# Reshaping an antibody interface against a Nocardioides protein

The starting design was an antibody Fv, a pair of heavy-chain and light-chain variable domains, set against a polymerase nucleotidyl transferase domain-containing protein from Nocardioides. All structures and binding effects here came from computational predictions, not measurements.

Target sequence (possibly a single domain of the protein): MSKTAAPARKPLSGPTGRRVAACRAELLEVLRRHGVTNPEIFGSAARGDDREGSDVDLLVDFPPGTSIIDIIGIQHELEDLLGVPVDLVPRSGLKERVRSRAAKDLLPL

Starting design: VH: EVQLVESGGGLVQPGGSLRLSCAASGYSFKNSNINWVRQAPGKGLEWVGWILTAKGTTTYAADFKRRFTFSLDTSKSTAYLQMNSLRAEDTAVYYCAKKVFDLDKGLIYFEVWGQGTLVTVSS VL: DIQLTQSPSSLSASVGDRVTITCSASQDISKFLNWYQQKPGKAPKVLIYFADRLASGVPSRFSGSGSGTDFTLTISSLQPEDFATYYCQQKYSSPYTFGQGTKVEIK

Co-folded model of the target and the binder:
């Protein structure tokens, strides 16, 4: 192996990250009309090391009373917009599964 | 270049079944939502539904969800529309379409549509 | 389902004319509206997305405007190749319905 590591990539510079950047206004409008606030992207798309077909991971605040069915519906709208899988992670649930990974990568949208 | 090609249309009797194909080339198949749209002769456009190629997530217009099923064969880069219990009103040209992002031009995209395949349902 | 009503149903215009087509939605759809052009025997082609964004490769004589319930497609200087039927489509909620179409004829 001739190299130990590639330099860190610019945020949102990979294929999926660039889709998010290109559709930022539309994405924010989908979230706004559902009352979803404070969107931050994390994961490979945020870091710029994503590959074709990589997921979009978003950390968000949902309005009180948002059901899992509501969340799935919003995810489908964003998947239609972006053409890739989308995972909406409630900020309130961050502690259990994703907190340490997400904290390192967060990028406000 | 991105291309979509529909096939499998033809003449079928009422109550019959037909499977349409949407063969994709020129991009990674896992990176898209494939939409199905139909157009009856002399009529306007009607959205049938879509499938996300990475997950197989589907959404159908309500009129179709009992009789029409989307599926994928990722090894062939092909989406399918299975149509069952066909009726005369299902006679149409069926299109598949996808969004293509023009990332070199920033915030803009276009859609690639196939040429369409004609389904005729006639006794 | 969200209904889209286009006006006019058809029109005739001369090369060089400014042409305006409207689309009215049965409810607020924000800016989630696309415009398509379809020539006889061909598949539709997207012209405008998100109400006012020009799709890649579409001439700048096409423009869109509107938000909420009322939307407009404008062709600033009609060309012979613009003879076609134009459709609006809402992308606000499933099913993603189309308007009934507007046929544009060149004199």
């Amino acid at each position: 192996m001739s190299k130990t590591a590639a330099p860190a990539r610019k945020p949102l510079s990979g294929p999926t990250g660039r889709r998010v950047a290109a559709c930022r206004a539309e994405l924010l409008e989908v979230l706004r009309r559902h009352g979803v606030t404070n969107p931050e992207i994390f994961g490979s798309a945020a870091r710029g090391d994503d590959r074709e077909g990589s997921d979009v991971d978003l950390l968000v605040d949902f309005p009180p009373g948002t059901s899992i069915i509501d969340i799935i519906g919003i995810q489908h709208e964003l998947e239609d917009l972006l053409g890739v899988p989308v995972d909406l992670v409630p900020r309130s649930g961050l502690k259990e599964r994703v907190r340490s990974r997400a904290a390192k990568d967060l990028l406000p949208l | 270049e991105v291309q979509l090609v529909e096939s499998g249309g033809g003449l079928v009797q009422p109550g019959g079944s037909l499977r349409l194909s949407c063969a994709a080339s020129g991009y990674s198949f896992k990176n898209s939502n494939i939409n199905w749209v139909r157009q009856a002769p002399g009529k306007g456009l009607e959205w049938v539904g879509w499938i996300l190629t990475a997950k197989g997530t589907t959404t159908y217009a309500a009129d179709f969800k009992r009789r029409f099923t989307f599926s994928l064969d990722t090894s062939k880069s092909t989406a399918y529309l299975q149509m069952n219990s066909l009726r005369a009103e299902d006679t149409a040209v069926y299109y598949c379409a996808k969004k293509v992002f023009d990332l070199d031009k920033g915030l803009i995209y276009f859609e690639v549509w196939g040429q369409g395949t004609l389904v005729t349902v006639s006794s | 389902d969200i209904q889209l009503t286009q006006s006019p149903s058809s029109l005739s215009a001369s090369v060089g004319d400014r042409v305006t087509i409207t689309c009215s939605a049965s409810q607020d759809i924000s800016k989630f509206l696309n415009w398509y052009q379809q020539k006889p025997g061909k598949a539709p082609k997207v012209l405008i997305y998100f109400a006012d964004r020009l799709a890649s490769g579409v001439p700048s004589r096409f423009s869109g405007s509107g938000s909420g319930t009322d939307f407009t497609l404008t062709i600033s200087s009609l060309q012979p190749e613009d003879f076609a039927t134009y459709y609006c489509q809402q992308k606000y909620s499933s099913p993603y319905t189309f308007g009934q179409g507007t046929k544009v004829e060149i004199k």

Residues are numbered sequentially along each chain, not by an antibody convention. The Fv lay across two helical stretches of the target, Arg18 to Arg33 and His76 to Leu82. The light-chain loops mostly faced the first, CDR-H2 covered the second and the loop after it, and CDR-H3 reached both. CDR-H1 extended to target Glu52. Each candidate was built on the working design, the best one up to that point, and compared with it.

## Candidate 1: light-chain Tyr96Lys

Light-chain Tyr96, in CDR-L3, lay against target Asp80 and hydrogen-bonded to it. Predicted binding by the Tyr96Lys variant resembled that of the working design, so the tyrosine stayed.

The lysine formed a salt bridge with Asp80, but light-chain Lys91 lost its own, suggesting that one charge pair had simply displaced another. Light-chain Tyr92 also lost a hydrogen bond to target Arg33, while heavy-chain Leu103 reached target Ala22.

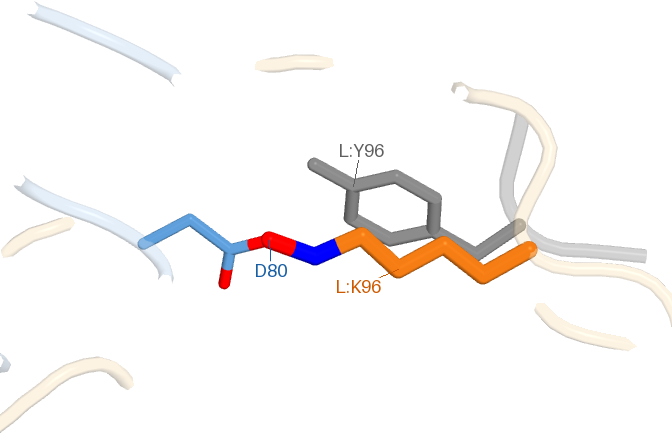
Light-chain Tyr96Lys beside target Asp80, with the old side chain gray, the new one orange and target residues blue. Only one of the repeated predictions is pictured each time, with dashes for its possible hydrogen bonds; the text counts only contacts that most of the models share.

## Candidate 2: heavy-chain Leu107Ile

Heavy-chain Leu107, in CDR-H3, rested on target Ala22. With Leu107Ile, the binder was predicted to hold the target about as firmly, and the replacement was not kept.

Isoleucine touched the same alanine. The two side chains match in size and are both hydrophobic, so moving the branch point probably changed little.

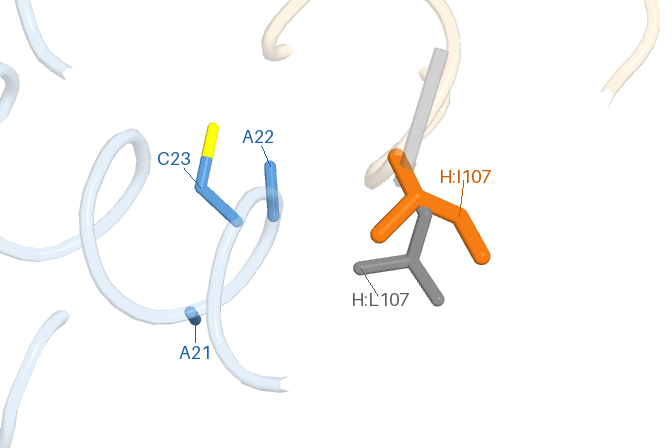
Heavy-chain Leu107Ile with target Ala21, Ala22 and Cys23.

## Candidate 3: light-chain Tyr92Phe

Light-chain Tyr92 lay along target Arg33, hydrogen-bonding to it through both backbone and side chain. The computed affinity of Tyr92Phe diminished versus the working design, which stood unchanged.

Phenylalanine preserved the ring contact and backbone bond but lacked the hydroxyl for the side-chain bond. That loss is the likeliest cause, although the same bond had vanished in candidate 1 without a net penalty.

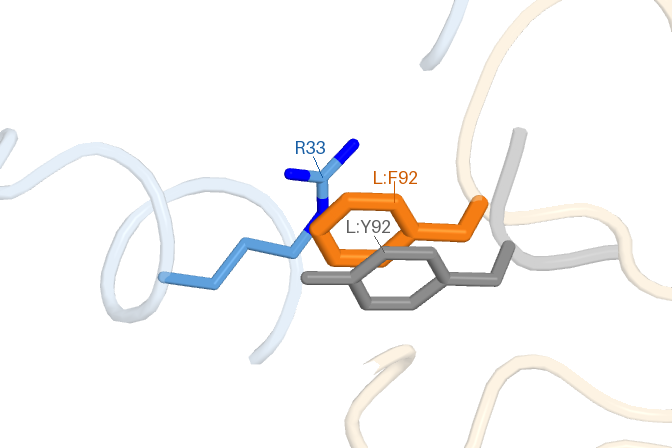
Light-chain Tyr92Phe beside target Arg33.

## Candidate 4: heavy-chain Asn33Val

Heavy-chain Asn33, in CDR-H1, hydrogen-bonded to the backbone and side chain of target Asp80. Modelled binding by the Asn33Val variant surpassed that of the working design, and it became the new working design.

Valine only grazed target Glu79, Asp80 and Gly83, and light-chain Tyr92 lost its backbone bond to target Arg33. These contacts do not explain the gain. Perhaps the asparagine's bonds had not repaid the cost of stripping water from its amide, a cost valine avoids.

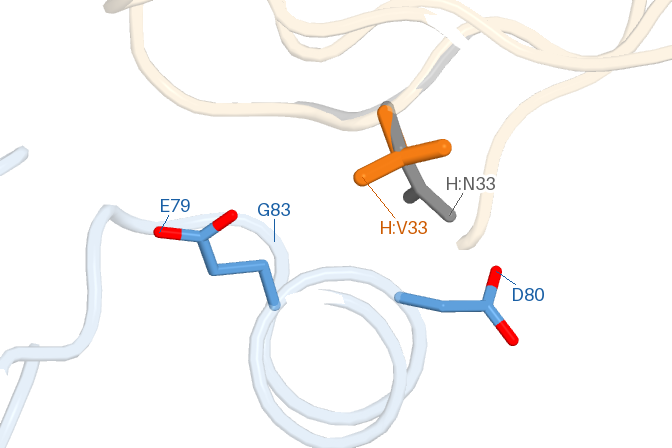
Heavy-chain Asn33Val with target Glu79, Asp80 and Gly83.

## Candidate 5: heavy-chain Thr59Ser + light-chain Phe50Leu

Heavy-chain Thr59, in CDR-H2, brushed target His76, while light-chain Phe50, in CDR-L2, covered target Ala25 and Glu26. With both replacements, the binder was expected to hold the target far less firmly, and neither was kept.

Serine made no lasting contact, and leucine reached only Glu26. Hydrogen bonds also disappeared from heavy-chain Asn31 to target Arg19, heavy-chain Ser32 to target Gly83, and light-chain Ser30 to target Glu29, though light-chain Tyr92 regained its backbone bond. Reduced coverage of the helix may have loosened the fit, but this pair alone could not assign the blame.

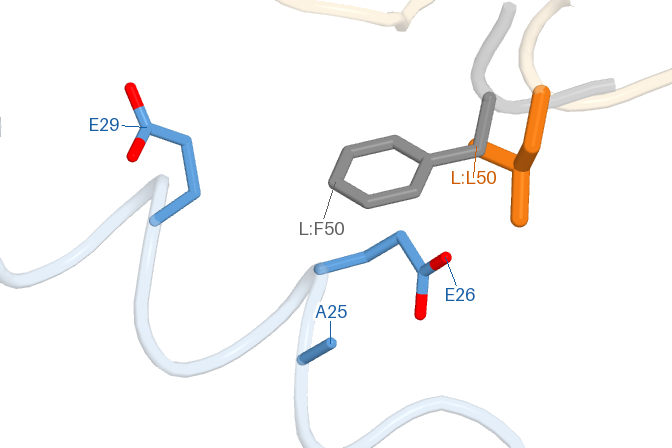
Light-chain Phe50Leu with target Ala25, Glu26 and Glu29.

## Candidate 6: light-chain Phe32Val + Ser93Asn

Light-chain Phe32, in CDR-L1, spread over target Glu26, Glu29 and Val30, and light-chain Ser93 just reached target Arg33. Predicted affinity for Phe32Val + Ser93Asn fell far below that of the working design, and the pair was dropped.

Valine kept only a faint contact with Glu29, while asparagine skimmed target Arg33 and Glu77. Light-chain Tyr92 traded its side-chain bond to Arg33 for a backbone one. Losing the broad ring was a plausible cause, though the two replacements were not separated.

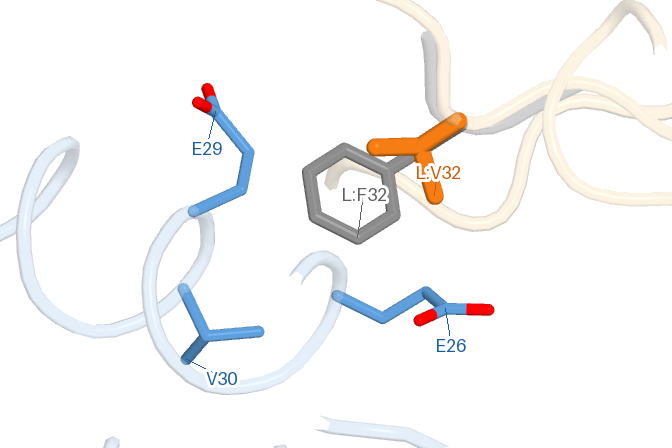
Light-chain Phe32Val with target Glu26, Glu29 and Val30.

## Candidate 7: light-chain Phe32Arg

Here light-chain Phe32, the ring over target Glu26, Glu29 and Val30, was replaced alone. Computed binding by the Phe32Arg variant trailed that of the working design by a wide margin, so phenylalanine remained.

Arginine formed a salt bridge with Glu29, leaned on Glu26 and hydrogen-bonded to its backbone. However, the Val30 contact was gone, and light-chain Phe50 lost target Ala25, although heavy-chain Val33 settled against target Asp80. Together with the valine variant, this suggested that a broad nonpolar face mattered more here than a complementary charge.

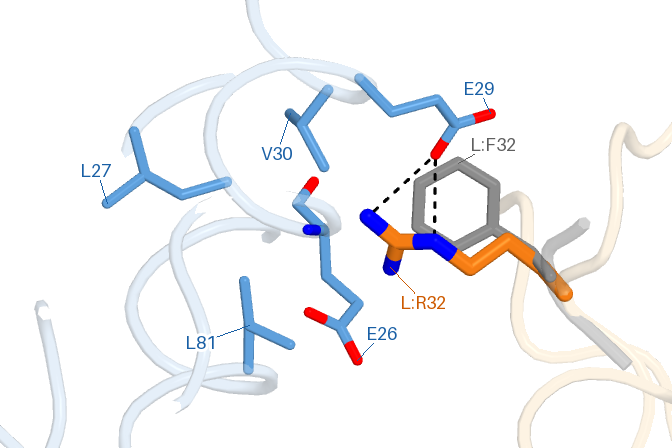
Light-chain Phe32Arg with target Glu26, Leu27, Glu29, Val30 and Leu81.

## Candidate 8: heavy-chain Asp104Ala

Heavy-chain Asp104, in CDR-H3, made only glancing contact with target Arg18. With Asp104Ala, the modelled binder held the target about as firmly, and the working design kept its aspartate.

Alanine had no persistent target contact, and light-chain Tyr92 recovered its backbone bond to target Arg33. Opposite charges that meet only loosely often contribute little, which may be why this one was dispensable.

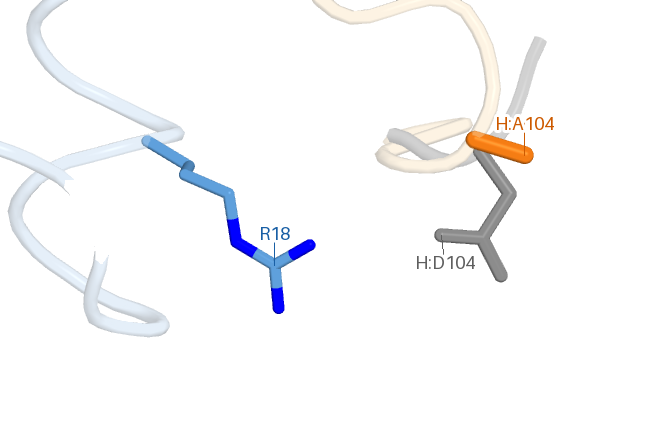
Heavy-chain Asp104Ala near target Arg18.

## Candidate 9: heavy-chain Asn31Arg

Heavy-chain Asn31 bonded to target Arg19 through its backbone, to Arg19 and Glu52 through its side chain, and touched target Gly53. The predicted affinity of Asn31Arg diminished sharply versus the working design, and it was set aside.

Arginine lay against Glu52 and Gly53 but made none of those hydrogen bonds. The backbone bond between heavy-chain Ser32 and target Gly83 also broke, while light-chain Tyr92 regained its own to target Arg33. A short neutral amide can link oppositely charged partners, whereas a long cation probably fitted poorly beside Arg19.

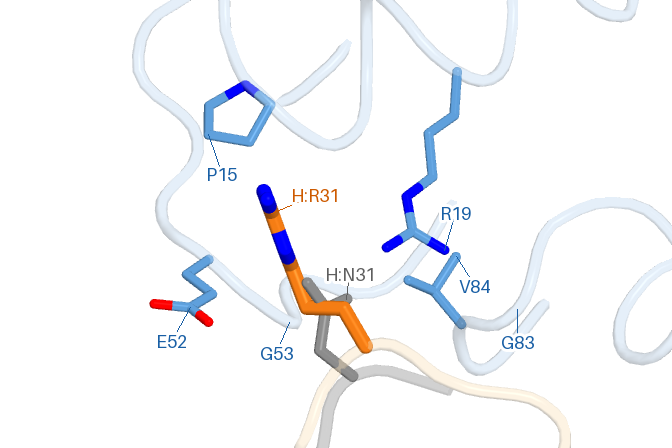
Heavy-chain Asn31Arg with nearby target residues, including Arg19, Glu52, Gly53 and Gly83.

## Candidate 10: light-chain Lys91Pro + Tyr92Trp

Light-chain Lys91 formed a salt bridge with target Asp80, and light-chain Tyr92 lay against target Arg33 and hydrogen-bonded to it. Predicted binding by the Lys91Pro + Tyr92Trp variant fell far short of the working design, and both replacements were discarded.

The Fv adopted a different pose. Proline brushed target Arg24 and Ala25, while tryptophan rested on Arg24 and bonded to it through the backbone. Removing the charge, constraining the loop and enlarging the ring could each have upset the original fit.

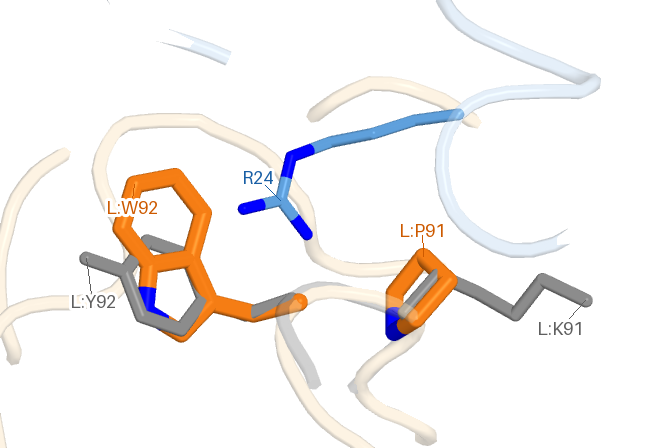
Light-chain Lys91Pro + Tyr92Trp near target Arg24, with the old binder superimposed on the new pose.

## Candidate 11: heavy-chain Thr59Arg

Heavy-chain Thr59 lightly touched target His76. With Thr59Arg, the binder was computed to hold the target about as firmly, so threonine stayed.

Arginine merely skimmed target Gly73 and His76, while heavy-chain Val33 came against target Asp80. This position apparently had room for a long side chain but offered it no useful partner.

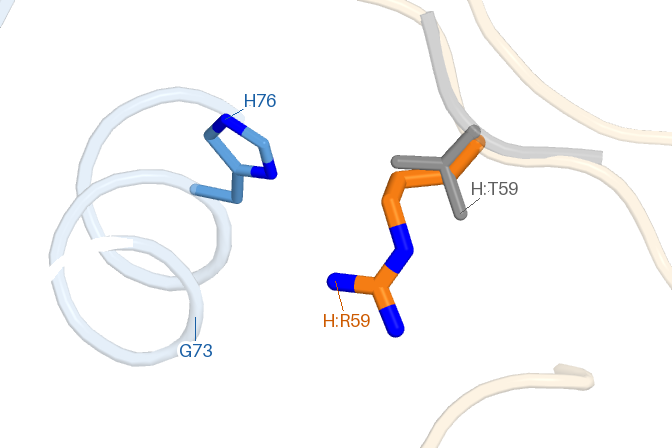
Heavy-chain Thr59Arg with target Gly73 and His76.

## Candidate 12: heavy-chain Leu107Gly

Heavy-chain Leu107 still rested on target Ala22. The modelled affinity of Leu107Gly improved over the working design, and the glycine was carried forward alongside heavy-chain Val33.

Glycine itself made no lasting target contact. Instead, heavy-chain Leu103 reached target Arg19, light-chain Phe50 extended to target Glu29, and light-chain Tyr92 regained its backbone bond to target Arg33. Removing bulk or freeing the backbone may have let the neighbouring residues settle, something the equally bulky isoleucine would not have allowed.

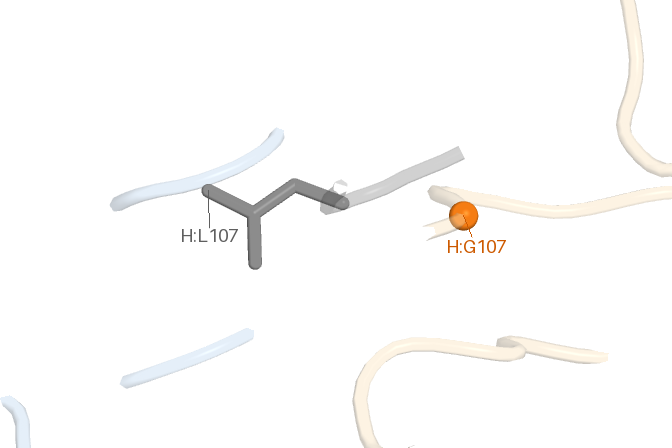
Heavy-chain Leu107Gly, with the old binder superimposed on the new pose and no target residue near enough to draw.

## Candidate 13: heavy-chain Thr59Arg + Phe101Ser

Heavy-chain Thr59 grazed target His76, while heavy-chain Phe101, in CDR-H3, nestled among target Arg19, Cys23 and Leu82. Expected binding by the Thr59Arg + Phe101Ser variant lagged far behind that of the working design, and the pair was not adopted.

Arginine only brushed His76, and serine lost hold of the target. Heavy-chain Ser32 lost its bond to target Gly83 and light-chain Phe50 left target Glu29, despite new contacts with target Asp80 from heavy-chain Val33 and light-chain Tyr96. Since Thr59Arg alone had been neutral on the previous working design, the missing ring between the helices was the likelier cause.

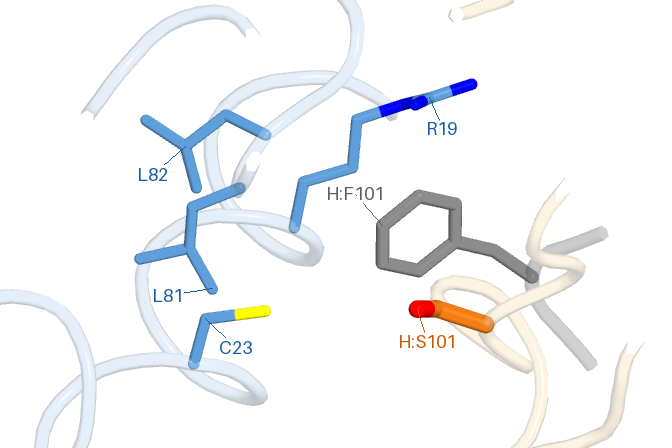
Heavy-chain Phe101Ser with target Arg19, Cys23, Leu81 and Leu82.

## Candidate 14: heavy-chain Lys99Arg + Leu103Tyr

In CDR-H3, heavy-chain Lys99 hydrogen-bonded to the backbone of target Leu81. Heavy-chain Leu103 lay against target Arg18 and Arg19, bonding to Arg18 through its own backbone. With Lys99Arg + Leu103Tyr, the binder was predicted to hold the target more firmly, and both replacements joined the working design.

Arginine kept the Leu81 bond. Tyrosine covered target Arg18 and Ala22 and hydrogen-bonded to the backbone of Arg19, while heavy-chain Asp104 lost a salt bridge it had by then formed with Arg18. A ring with a polar tip may suit this patch, but neither replacement was tried alone, so the credit belongs to the pair.

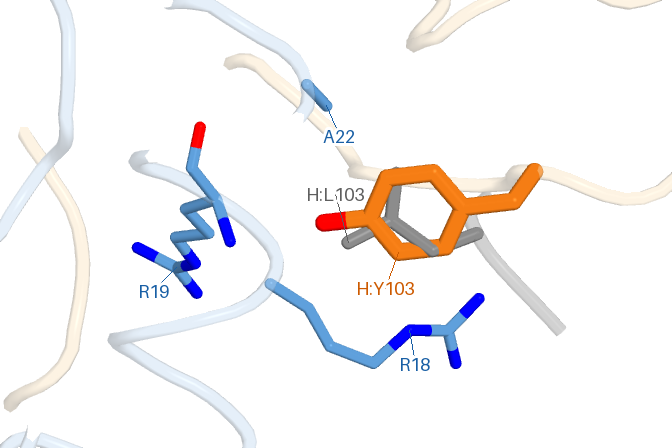
Heavy-chain Leu103Tyr with target Arg18, Arg19 and Ala22.

## Candidate 15: light-chain Phe50Leu

Light-chain Phe50 now spanned target Ala25, Glu26 and Glu29. The computed affinity of Phe50Leu diminished versus the working design, which kept its phenylalanine.

Leucine reached only Glu26, and light-chain Tyr92 lost its side-chain bond to target Arg33. Hydrophobicity alone seemed insufficient without a flat ring to span the helical turn. The replacement had therefore probably contributed to the drop in candidate 5.

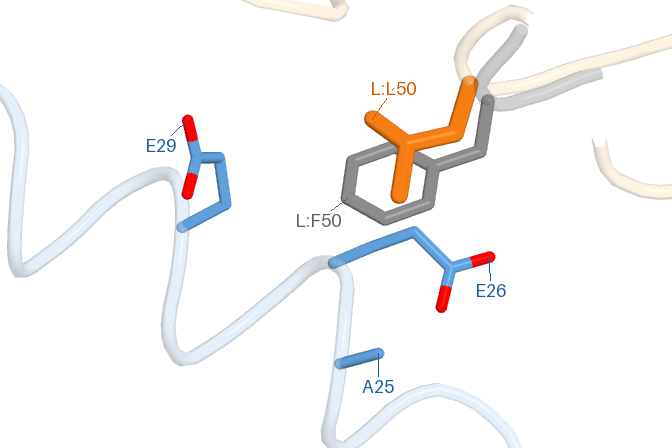
Light-chain Phe50Leu beside target Ala25, Glu26 and Glu29.

## Candidate 16: heavy-chain Phe101Met

Heavy-chain Phe101 still sat among target Arg19, Cys23 and Leu82. Modelled binding by the Phe101Met variant was much weaker than that of the working design, and methionine was not kept.

Methionine retained only Cys23. Heavy-chain Tyr103 exchanged its bond to Arg19 for simple contact, heavy-chain Ile108 left target Ala22, and light-chain Phe50 left target Glu29. Renewed contacts from heavy-chain Val33 to target Asp80 and heavy-chain Asp104 to target Arg18 did not compensate. Like serine, flexible methionine apparently could not bridge the helices as the ring did.

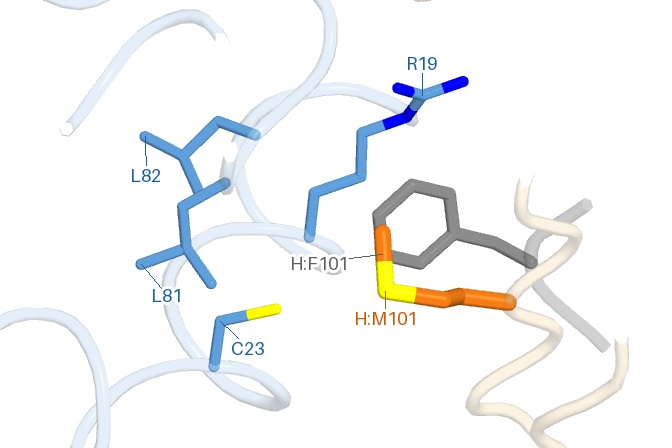
Heavy-chain Phe101Met with target Arg19, Cys23, Leu81 and Leu82.

## The final design

The best design overall was candidate 14, carrying heavy-chain Asn33Val + Lys99Arg + Leu103Tyr + Leu107Gly with the original light chain. It was predicted to bind far better than the starting design, and its interface was modelled with confidence.

Final design: VH: EVQLVESGGGLVQPGGSLRLSCAASGYSFKNSVINWVRQAPGKGLEWVGWILTAKGTTTYAADFKRRFTFSLDTSKSTAYLQMNSLRAEDTAVYYCAKRVFDYDKGGIYFEVWGQGTLVTVSS VL: DIQLTQSPSSLSASVGDRVTITCSASQDISKFLNWYQQKPGKAPKVLIYFADRLASGVPSRFSGSGSGTDFTLTISSLQPEDFATYYCQQKYSSPYTFGQGTKVEIK

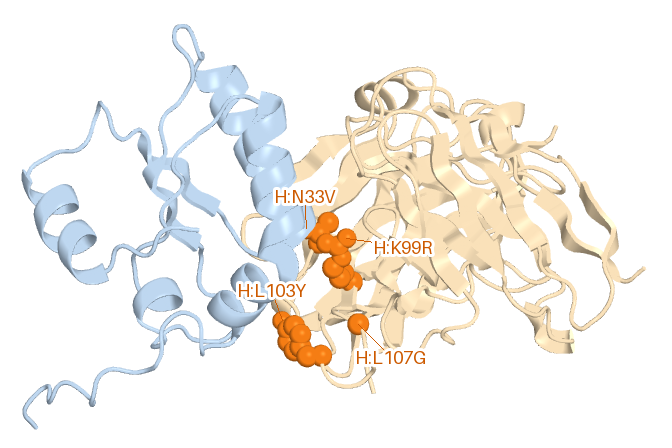
The whole final complex, with the target pale blue, the binder pale orange and side chains that differ from the start as orange spheres.

## What this target wants from a binder

The predictions favored aromatic rings against the helices: heavy-chain Phe101 among target Arg19, Cys23 and Leu82, and light-chain Phe32 and Phe50 over target Ala25, Glu26, Glu29 and Val30. Among polar contacts, they favored a short amide at heavy-chain 31, near target Arg19 and Glu52, and tyrosine at light-chain 92, against target Arg33.

They also preferred nonpolar valine at heavy-chain 33, glycine at heavy-chain 107, and heavy-chain Arg99 and Tyr103 as a pair. Heavy-chain 59 and 104 and light-chain 96 each tolerated a replacement without gain. Heavy-chain Trp50, Leu52 and Lys55 contacted the target between His76 and Pro85, and light-chain Arg53 paired with target Glu26, but these were never varied.

The predictions argued against giving up any of the three phenylalanine rings, and against changing light-chain Lys91 and Tyr92 together to proline and tryptophan. They also discouraged adding a positive charge merely because an acid lay nearby: arginine at heavy-chain 31 or light-chain 32 greatly weakened computed binding, even where it formed a salt bridge.